The target is a bacterial toxin of the BrnT family.

Target sequence: MPYSYIFSWDSNKAIINERKHKVTFEIASQVFKDPNALTIFDDENSVDEERWITLGRVKPKGLLLVIHTYLEYNAEQSLIRIISARKATKRETNDYQGDLR

Starting nanobody binder, numbered sequentially along its chain: EVQLVESGGGVVQPGGSLRLSCAASGFILSDGINYWYRQAAGIERELIASIYPRGGTIYVDSVKGRFTISRDNSENTMYLQMNSLRAEDTGLYYCAKLDLEDGRRVNLNGRINYWGQGTLVTVSS

Computed backbone of the complex, before any changes:
């Protein structure tokens, strides 16, 4: 079977995030379809669980920054819990564009 | 040759201890994230402990206080010290590594890059 992600999130955090940042977690999950996404280990905030930051492009929202967990579940599936999502800053956009090489 | 090789498994009584080793060859352990996973019969494998490039560690609740992950970078080997073993700790124990490049995942499909073949731990009276 093809490799896939299983997404989850806290519904209250999703509501708060949408109010604050105007990004739904459903839309945020689409960053993982961007073949040019940057996924960076968030060493400083990986205290009780492994946390990552993914920069990825999603139509029509543009470039998003998503904070999430990651767990390889089996050879075909990984579990991703979305924690927060927002539009990328100019600096983050420059990082994304500079890394497309 | 590129591989992870686990050792140190065996049969132990409840309350006993074991120390597992994971020796890496062909790549460096400390430049990525290293894991111990375990798998009991008929169950999906589960992450139990992680060690990060700068040495931070995370444990799942079921092993906190009983298991200790460590790494000797000069020997390119990581360890799992398992104390106060219980019957539910029985299973095949795997070490694994996820490669990083400047903090980024190298493997774009989200898969862990290296797995060992496993070492069996049996906790029974």
């Amino acid at each position: 079977m093809p490799y896939s992600y299983i997404f989850s999130w806290d519904s209250n955090k999703a509501i708060i995030n949408e109010r604050k940042h105007k990004v739904t977690f459903e839309i945020a999950s689409q960053v993982f379809k961007d073949p040019n996404a940057l996924t960076i280990f968030d060493d400083e905030n990986s205290v009780d669980e492994e946390r990552w930051i993914t920069l990825g492009r999603v139509k029509p929202k543009g470039l998003l920054l998503v904070i999430h967990t990651y767990l390889e579940y089996n050879a075909e599936q990984s579990l991703i819990r979305i924690i927060s999502a927002r539009k990328a800053t100019k600096r983050e956009t420059n990082d994304y564009q500079g890394d497309l090489r | 040759e590129v591989q992870l090789v686990e050792s140190g498994g065996g049969v132990v009584q409840p309350g006993g201890s074991l120390r597992l080793s994971c020796a890496a060859s062909g790549f460096i352990l400390s430049d990525g994230i290293n894991y111990w996973y375990r798998q009991a019969a008929g169950i999906e494998r589960e992450l139990i402990a992680s060690i990060y490039p700068r040495g931070g560690t995370i444990y799942v609740d079921s092993v906190k206080g009983r298991f200790t992950i460590s790494r000797d970078n000069s020997e390119n080997t990581m360890y799992l010290q398992m104390n106060s073993l219980r019957a539910e700790d029985t299973g095949l124990y795997y070490c694994a590594k996820l490669d990083l490049e400047d903090g980024r995942r190298v493997n774009l499909n989200g898969r862990i890059n290296y797995w060992g073949q496993g070492t069996l731990v049996t906790v029974s009276s």

Every structure and outcome here is computed, and none has been confirmed by experiment.

Trial 1. Can I order the binder with R105H/N109S/R111Q without worrying about losing binding?

Prediction: Yes, binding should hold steady. In the binder's CDR3 loop, H105 rests against target L38 and I40, where arginine only grazed T39, and S109 gains a backbone hydrogen bond to target Y70. Q111 gives up arginine's packing against target Y3, so gains and losses may cancel. The starting design remains the current lead.

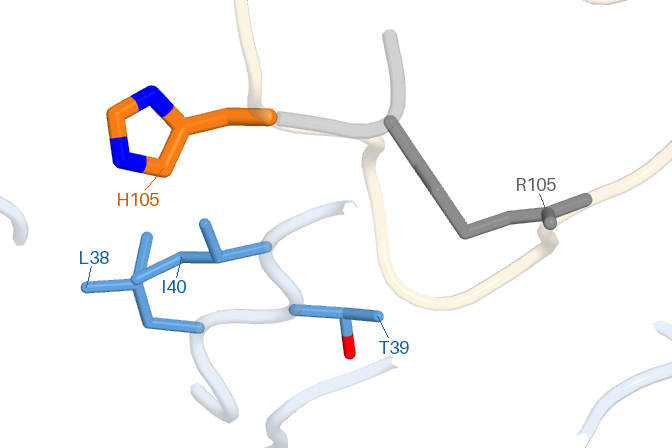
R105H beside target L38, T39 and I40, with the old side chain gray, the new one orange and target residues blue. The close-ups each come from a single predicted structure, whose polar contacts are dashed; the text goes by what most predictions agree on, which may be fewer bonds.

Trial 2. True or false: compared with the current lead, I58Y/R104N/R111L changes binding very little.

Prediction: True. In CDR2, isoleucine 58 touched target V47, D48 and E49, while tyrosine keeps only E49. In CDR3, N104 trades contact with target I40 for packing and a backbone-to-backbone hydrogen bond with F41, and L111 lets go of target Y3. These substitutions are not carried forward.

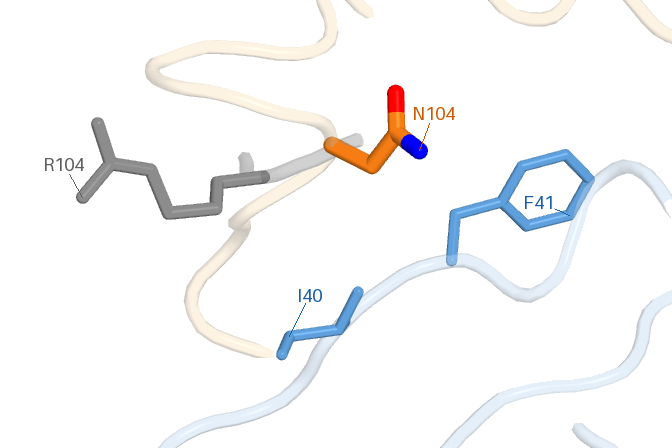
R104N near target I40 and F41.

Trial 3. After R54E/G103L/N109T, does the binder attach better than before?

Prediction: No, it should attach less well. Binder R54, in CDR2, formed a salt bridge with target D43, which glutamate hardly contacts. Positions 103 and 109 make little or no contact before or after. Repulsion between two acidic side chains is a plausible cause, though this trial does not isolate it.

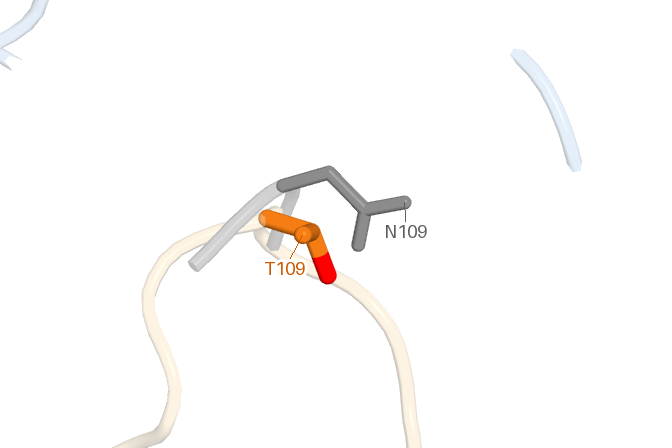
N109T, with no target residue close enough to be drawn.

Trial 4. I'm thinking about I33Q/L98H/R105H. Is it worth it?

Prediction: Probably not; binding is expected to fall sharply. Binder I33 in CDR1 lay against target F41 and W52, and binder L98 in CDR3 also met W52. The variant cannot be placed reliably, so its contacts are unknown. Since R105H was tolerated in trial 1, suspicion falls on the two polar replacements, which would cover aromatic rings poorly.

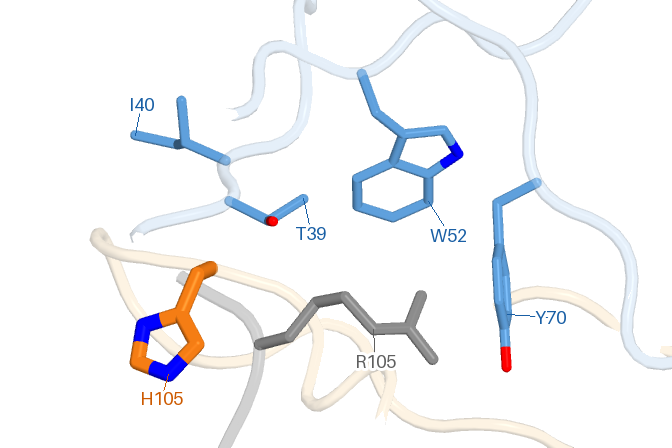
R105H with target T39, I40, W52 and Y70.

Trial 5. Could S50R/R54K/I58R give the binder a tighter hold?

Prediction: No, the modelled hold is looser, and no dependable arrangement emerges. These CDR2 positions faced an acidic target loop, with S50 brushing target E50, R54 paired with target D43, and I58 lying along target V47 to E49. Positive charge might seem suitable here, but two new arginines may be hard to fit.

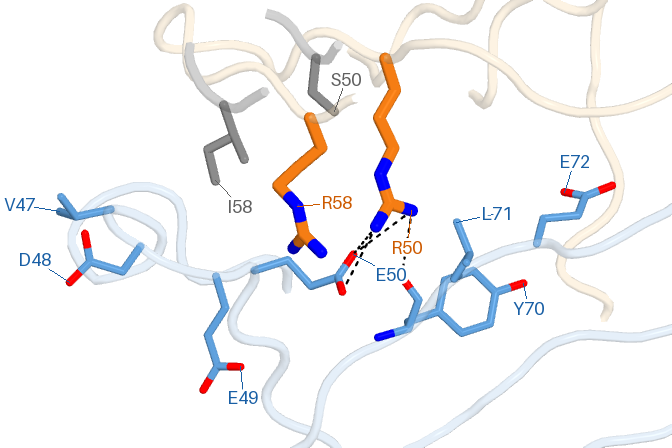
I58R and S50R with target V47 to E50 and Y70 to E72.

Trial 6. How does L100Q change binding?

Prediction: It likely erodes binding. This CDR3 leucine covered target F41 and W52, and with glutamine the binder's placement becomes uncertain. Glutamine is similar in size but polar, and burying its amide costs hydrogen bonds to water. The result suggests that this aromatic patch needs a nonpolar partner.

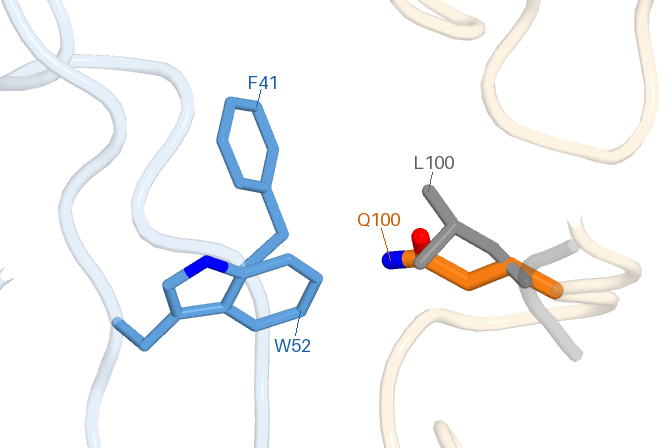
L100Q beside target F41 and W52.

Trial 7. Can I make R54Y without losing binding?

Prediction: Yes, binding should stay about level. Tyrosine still leans on target D43 but cannot form arginine's salt bridge. That bridge therefore looks dispensable, and its loss alone is unlikely to explain trial 3. The starting design is still the current lead.

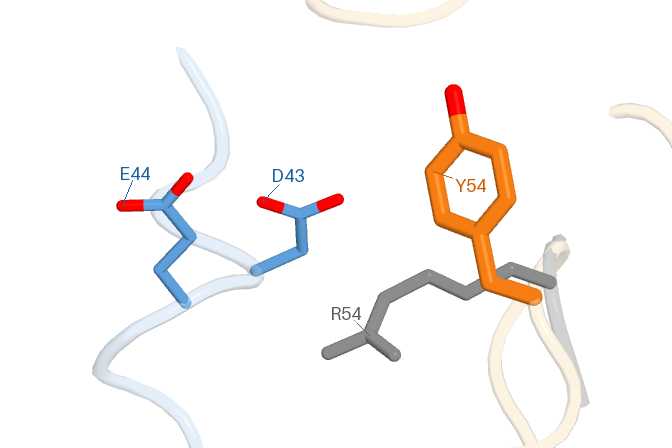
R54Y next to target D43 and E44.

Trial 8. True or false: Y35M makes little difference to binding.

Prediction: False; computed binding deteriorates greatly. Binder Y35, in CDR1, both packed against target E50 and hydrogen bonded to it. The methionine variant has no trustworthy pose. Methionine offers neither a ring nor a hydroxyl to donate a hydrogen bond, and either absence could matter.

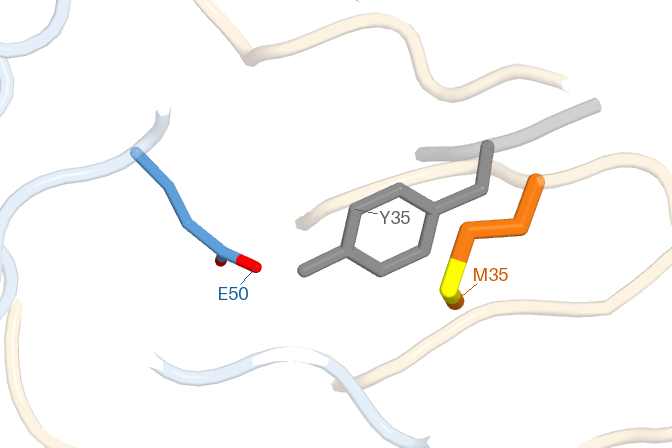
Y35M with target E50.

Trial 9. Would you say the binder attaches better after L108W?

Prediction: Yes, it should attach better. The contacts do not explain why: this CDR3 leucine only skimmed target Y5, and tryptophan has no steady target partner. Elsewhere, binder R104 gains packing against target L38, and binder Y52 gains a hydrogen bond to target E50, though that bond also appeared in trials 1 and 7 without benefit. The L108W variant becomes the current lead.

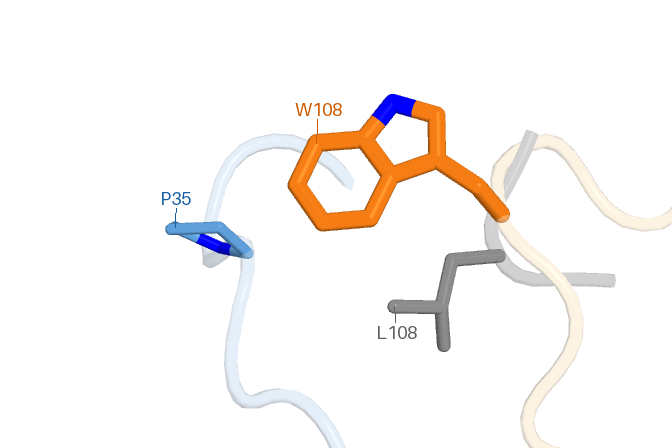
L108W with target P35.

Trial 10. Is P53G worth making?

Prediction: Probably not; a drop in binding is expected. The CDR2 proline sat against target F41, a contact glycine does not keep. Its binder neighbours also lose hydrogen bonds, Y52 to target E50 and R54 to target D43. Proline restricts the backbone while glycine frees it, so P53 may hold this loop in a useful shape.

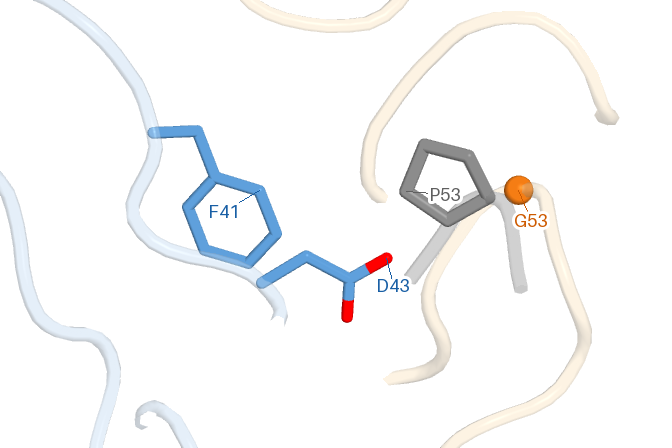
P53G near target F41 and D43.

Trial 11. Could R104G/N109P/G110I tighten the binder's hold?

Prediction: Yes, the modelled hold is tighter. In CDR3, glycine 110 offered only a backbone hydrogen bond to target Y70, whereas isoleucine nestles against target T39, W52 and Y70 and bonds through its backbone to target Y5. P109 packs against target Y3, which asparagine scarcely reached. G104 pairs its backbone with that of target F41 but loses arginine's contacts with target L38, I40 and D99. Binder R105 takes over the L38 packing and D99 salt bridge, leaving target T39, W52 and Y70.

Added nonpolar burial may drive the gain, but no single substitution can be credited. All three join W108 in the current lead.

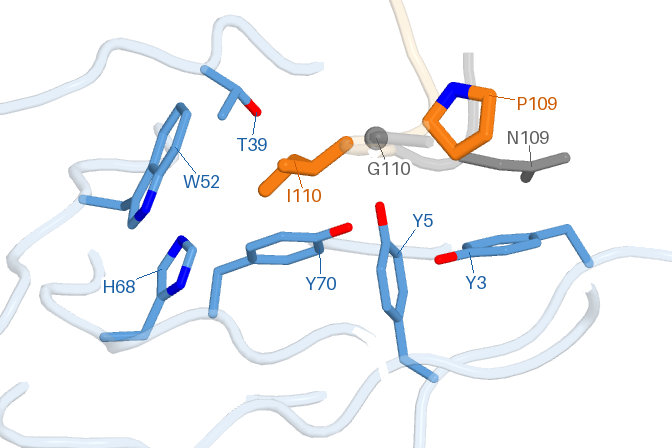
G110I and N109P among target Y3, Y5, T39, W52, H68 and Y70.

Trial 12. Briefly, what does R54K do to binding?

Prediction: It should leave binding as is. Lysine keeps both the packing against target D43 and the backbone hydrogen bond to it. A bond made by the backbone needs no particular side chain, which may explain the tolerance. The current lead keeps arginine.

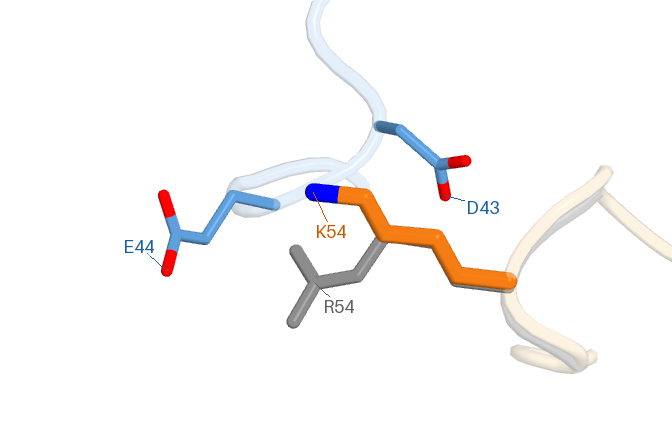
R54K beside target D43 and E44.

Trial 13. Can I order Y52N and expect to keep binding?

Prediction: No, binding likely drops. The CDR2 tyrosine spanned target F41, S46 and E50 and hydrogen bonded to E50. The smaller asparagine retains F41 and bonds to target D43, but loses S46 and E50. The new polar contact apparently cannot replace the broad surface of the ring.

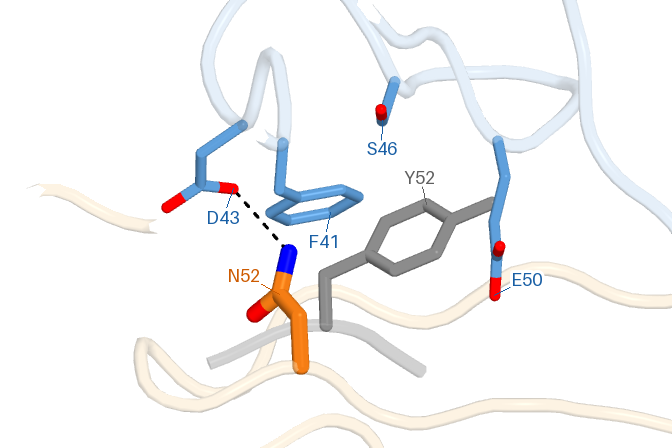
Y52N with target F41, D43, S46 and E50.

Trial 14. True or false: T57I leaves binding close to that of the current lead.

Prediction: True. This CDR2 threonine made only glancing contact with target V47, and isoleucine makes no lasting contact at all. Extra nonpolar surface presumably earns nothing when it has nothing to cover. The substitution is not kept.

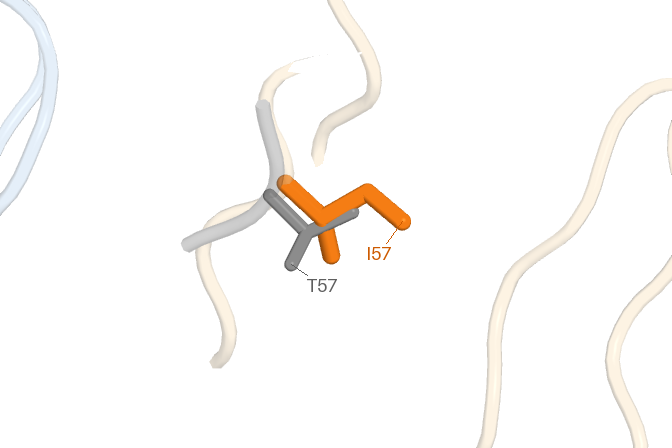
T57I, with no target residue near enough to show.

Trial 15. Does the binder attach better after W108L?

Prediction: Yes, better attachment is expected. Tryptophan had come to lie against target Y5 and F32, and the restored leucine settles against target F32 and T39. This reverses the preference in trial 9, probably because the substitutions of trial 11 changed how CDR3 sits. The current lead now has leucine at 108 again and retains R104G/N109P/G110I.

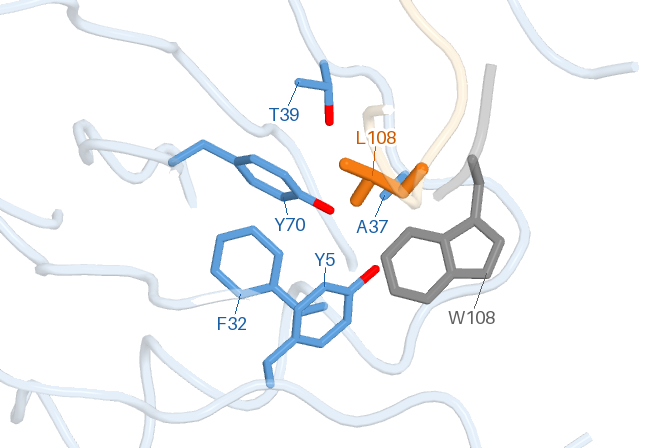
W108L among target Y5, F32, A37, T39 and Y70.

Trial 16. I'm considering I58G. Is it worthwhile?

Prediction: Not for binding; no change is expected. Glycine gives up isoleucine's packing along target V47, D48 and E49, and binder Y52 loses its hydrogen bond to target E50. New contacts, including binder I33 with target E50, may compensate, or the lost ones may contribute little. The current lead keeps isoleucine.

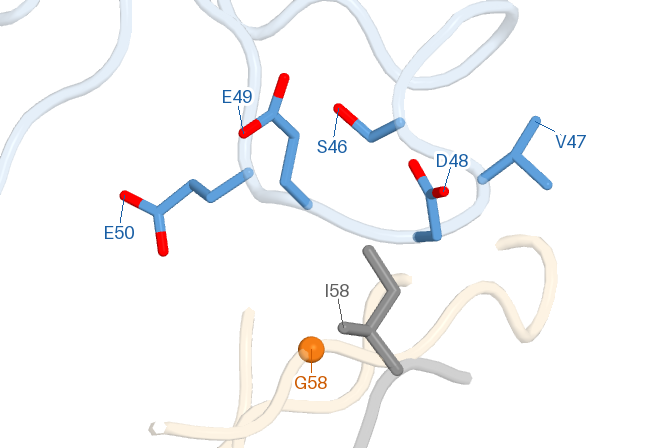
I58G alongside target S46 to E50.

Trial 17. Might R54H/G103V/L108I give a tighter hold?

Prediction: No, the computed hold is much looser. H54 keeps its contacts with target D43 and adds a hydrogen bond, while position 103 still only grazes target I40. I108 loses leucine's close fit against target F32 and T39. Isoleucine branches nearer the backbone and may suit this spot poorly, but the other two substitutions cannot be ruled out.

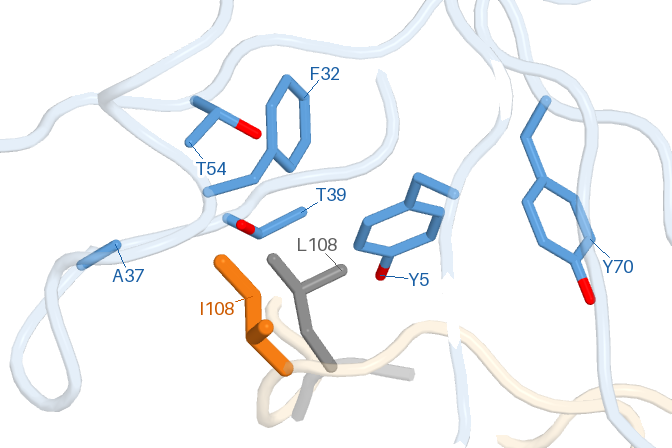
L108I with target Y5, F32, A37, T39, T54 and Y70.

Trial 18. Can I order I58L without putting binding at risk?

Prediction: Yes, binding should be much the same. Leucine covers target V47, D48 and E49 as isoleucine did, and also reaches E50. Together with the glycine result, this suggests that the amount of packing here matters little. The current lead is unchanged.

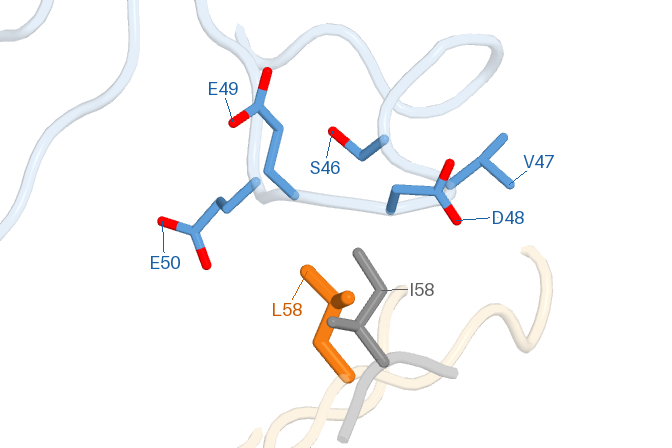
I58L alongside target S46 to E50.

Which design comes out best overall?

Prediction: The current lead from trial 15, which differs from the start by R104G/N109P/G110I. Its predicted binding is far better than that of the starting design, and its interface is modelled with confidence.

Final sequence: EVQLVESGGGVVQPGGSLRLSCAASGFILSDGINYWYRQAAGIERELIASIYPRGGTIYVDSVKGRFTISRDNSENTMYLQMNSLRAEDTGLYYCAKLDLEDGGRVNLPIRINYWGQGTLVTVSS

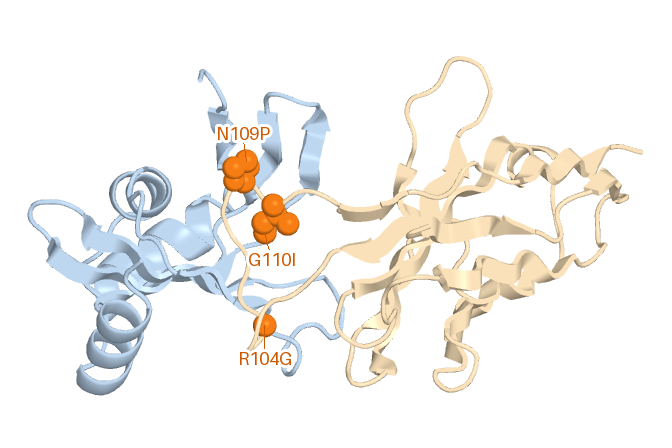
The whole final complex, with the target pale blue, the binder pale orange and the side chains that differ from the start as orange spheres.

What does this target want from a binder?

The predictions favor nonpolar cover for target F41 and W52, supplied by binder I33, L98 and L100, of which only L100 is tested alone. They also favor tyrosines at binder positions 35 and 52, facing target E50, and proline at 53.

In CDR3, they favor G104, P109 and I110 as a set. In that arrangement, binder G104 and V106 pair their backbones with the target strand at F41 and T39, binder I110 covers target W52 and Y70, and binder R105 and R111 form salt bridges with target D99 and E72, respectively. Leucine is preferred to tryptophan at 108 once this set is present.

Binder positions 54, 57 and 58 look more forgiving, each accepting single substitutions with little predicted effect. The changes to avoid are polar residues against the aromatic patch, methionine at 35, asparagine at 52 and glycine at 53. Glutamate at 54, added arginines at 50 and 58, and isoleucine at 108 also call for caution, although each appears only alongside other substitutions.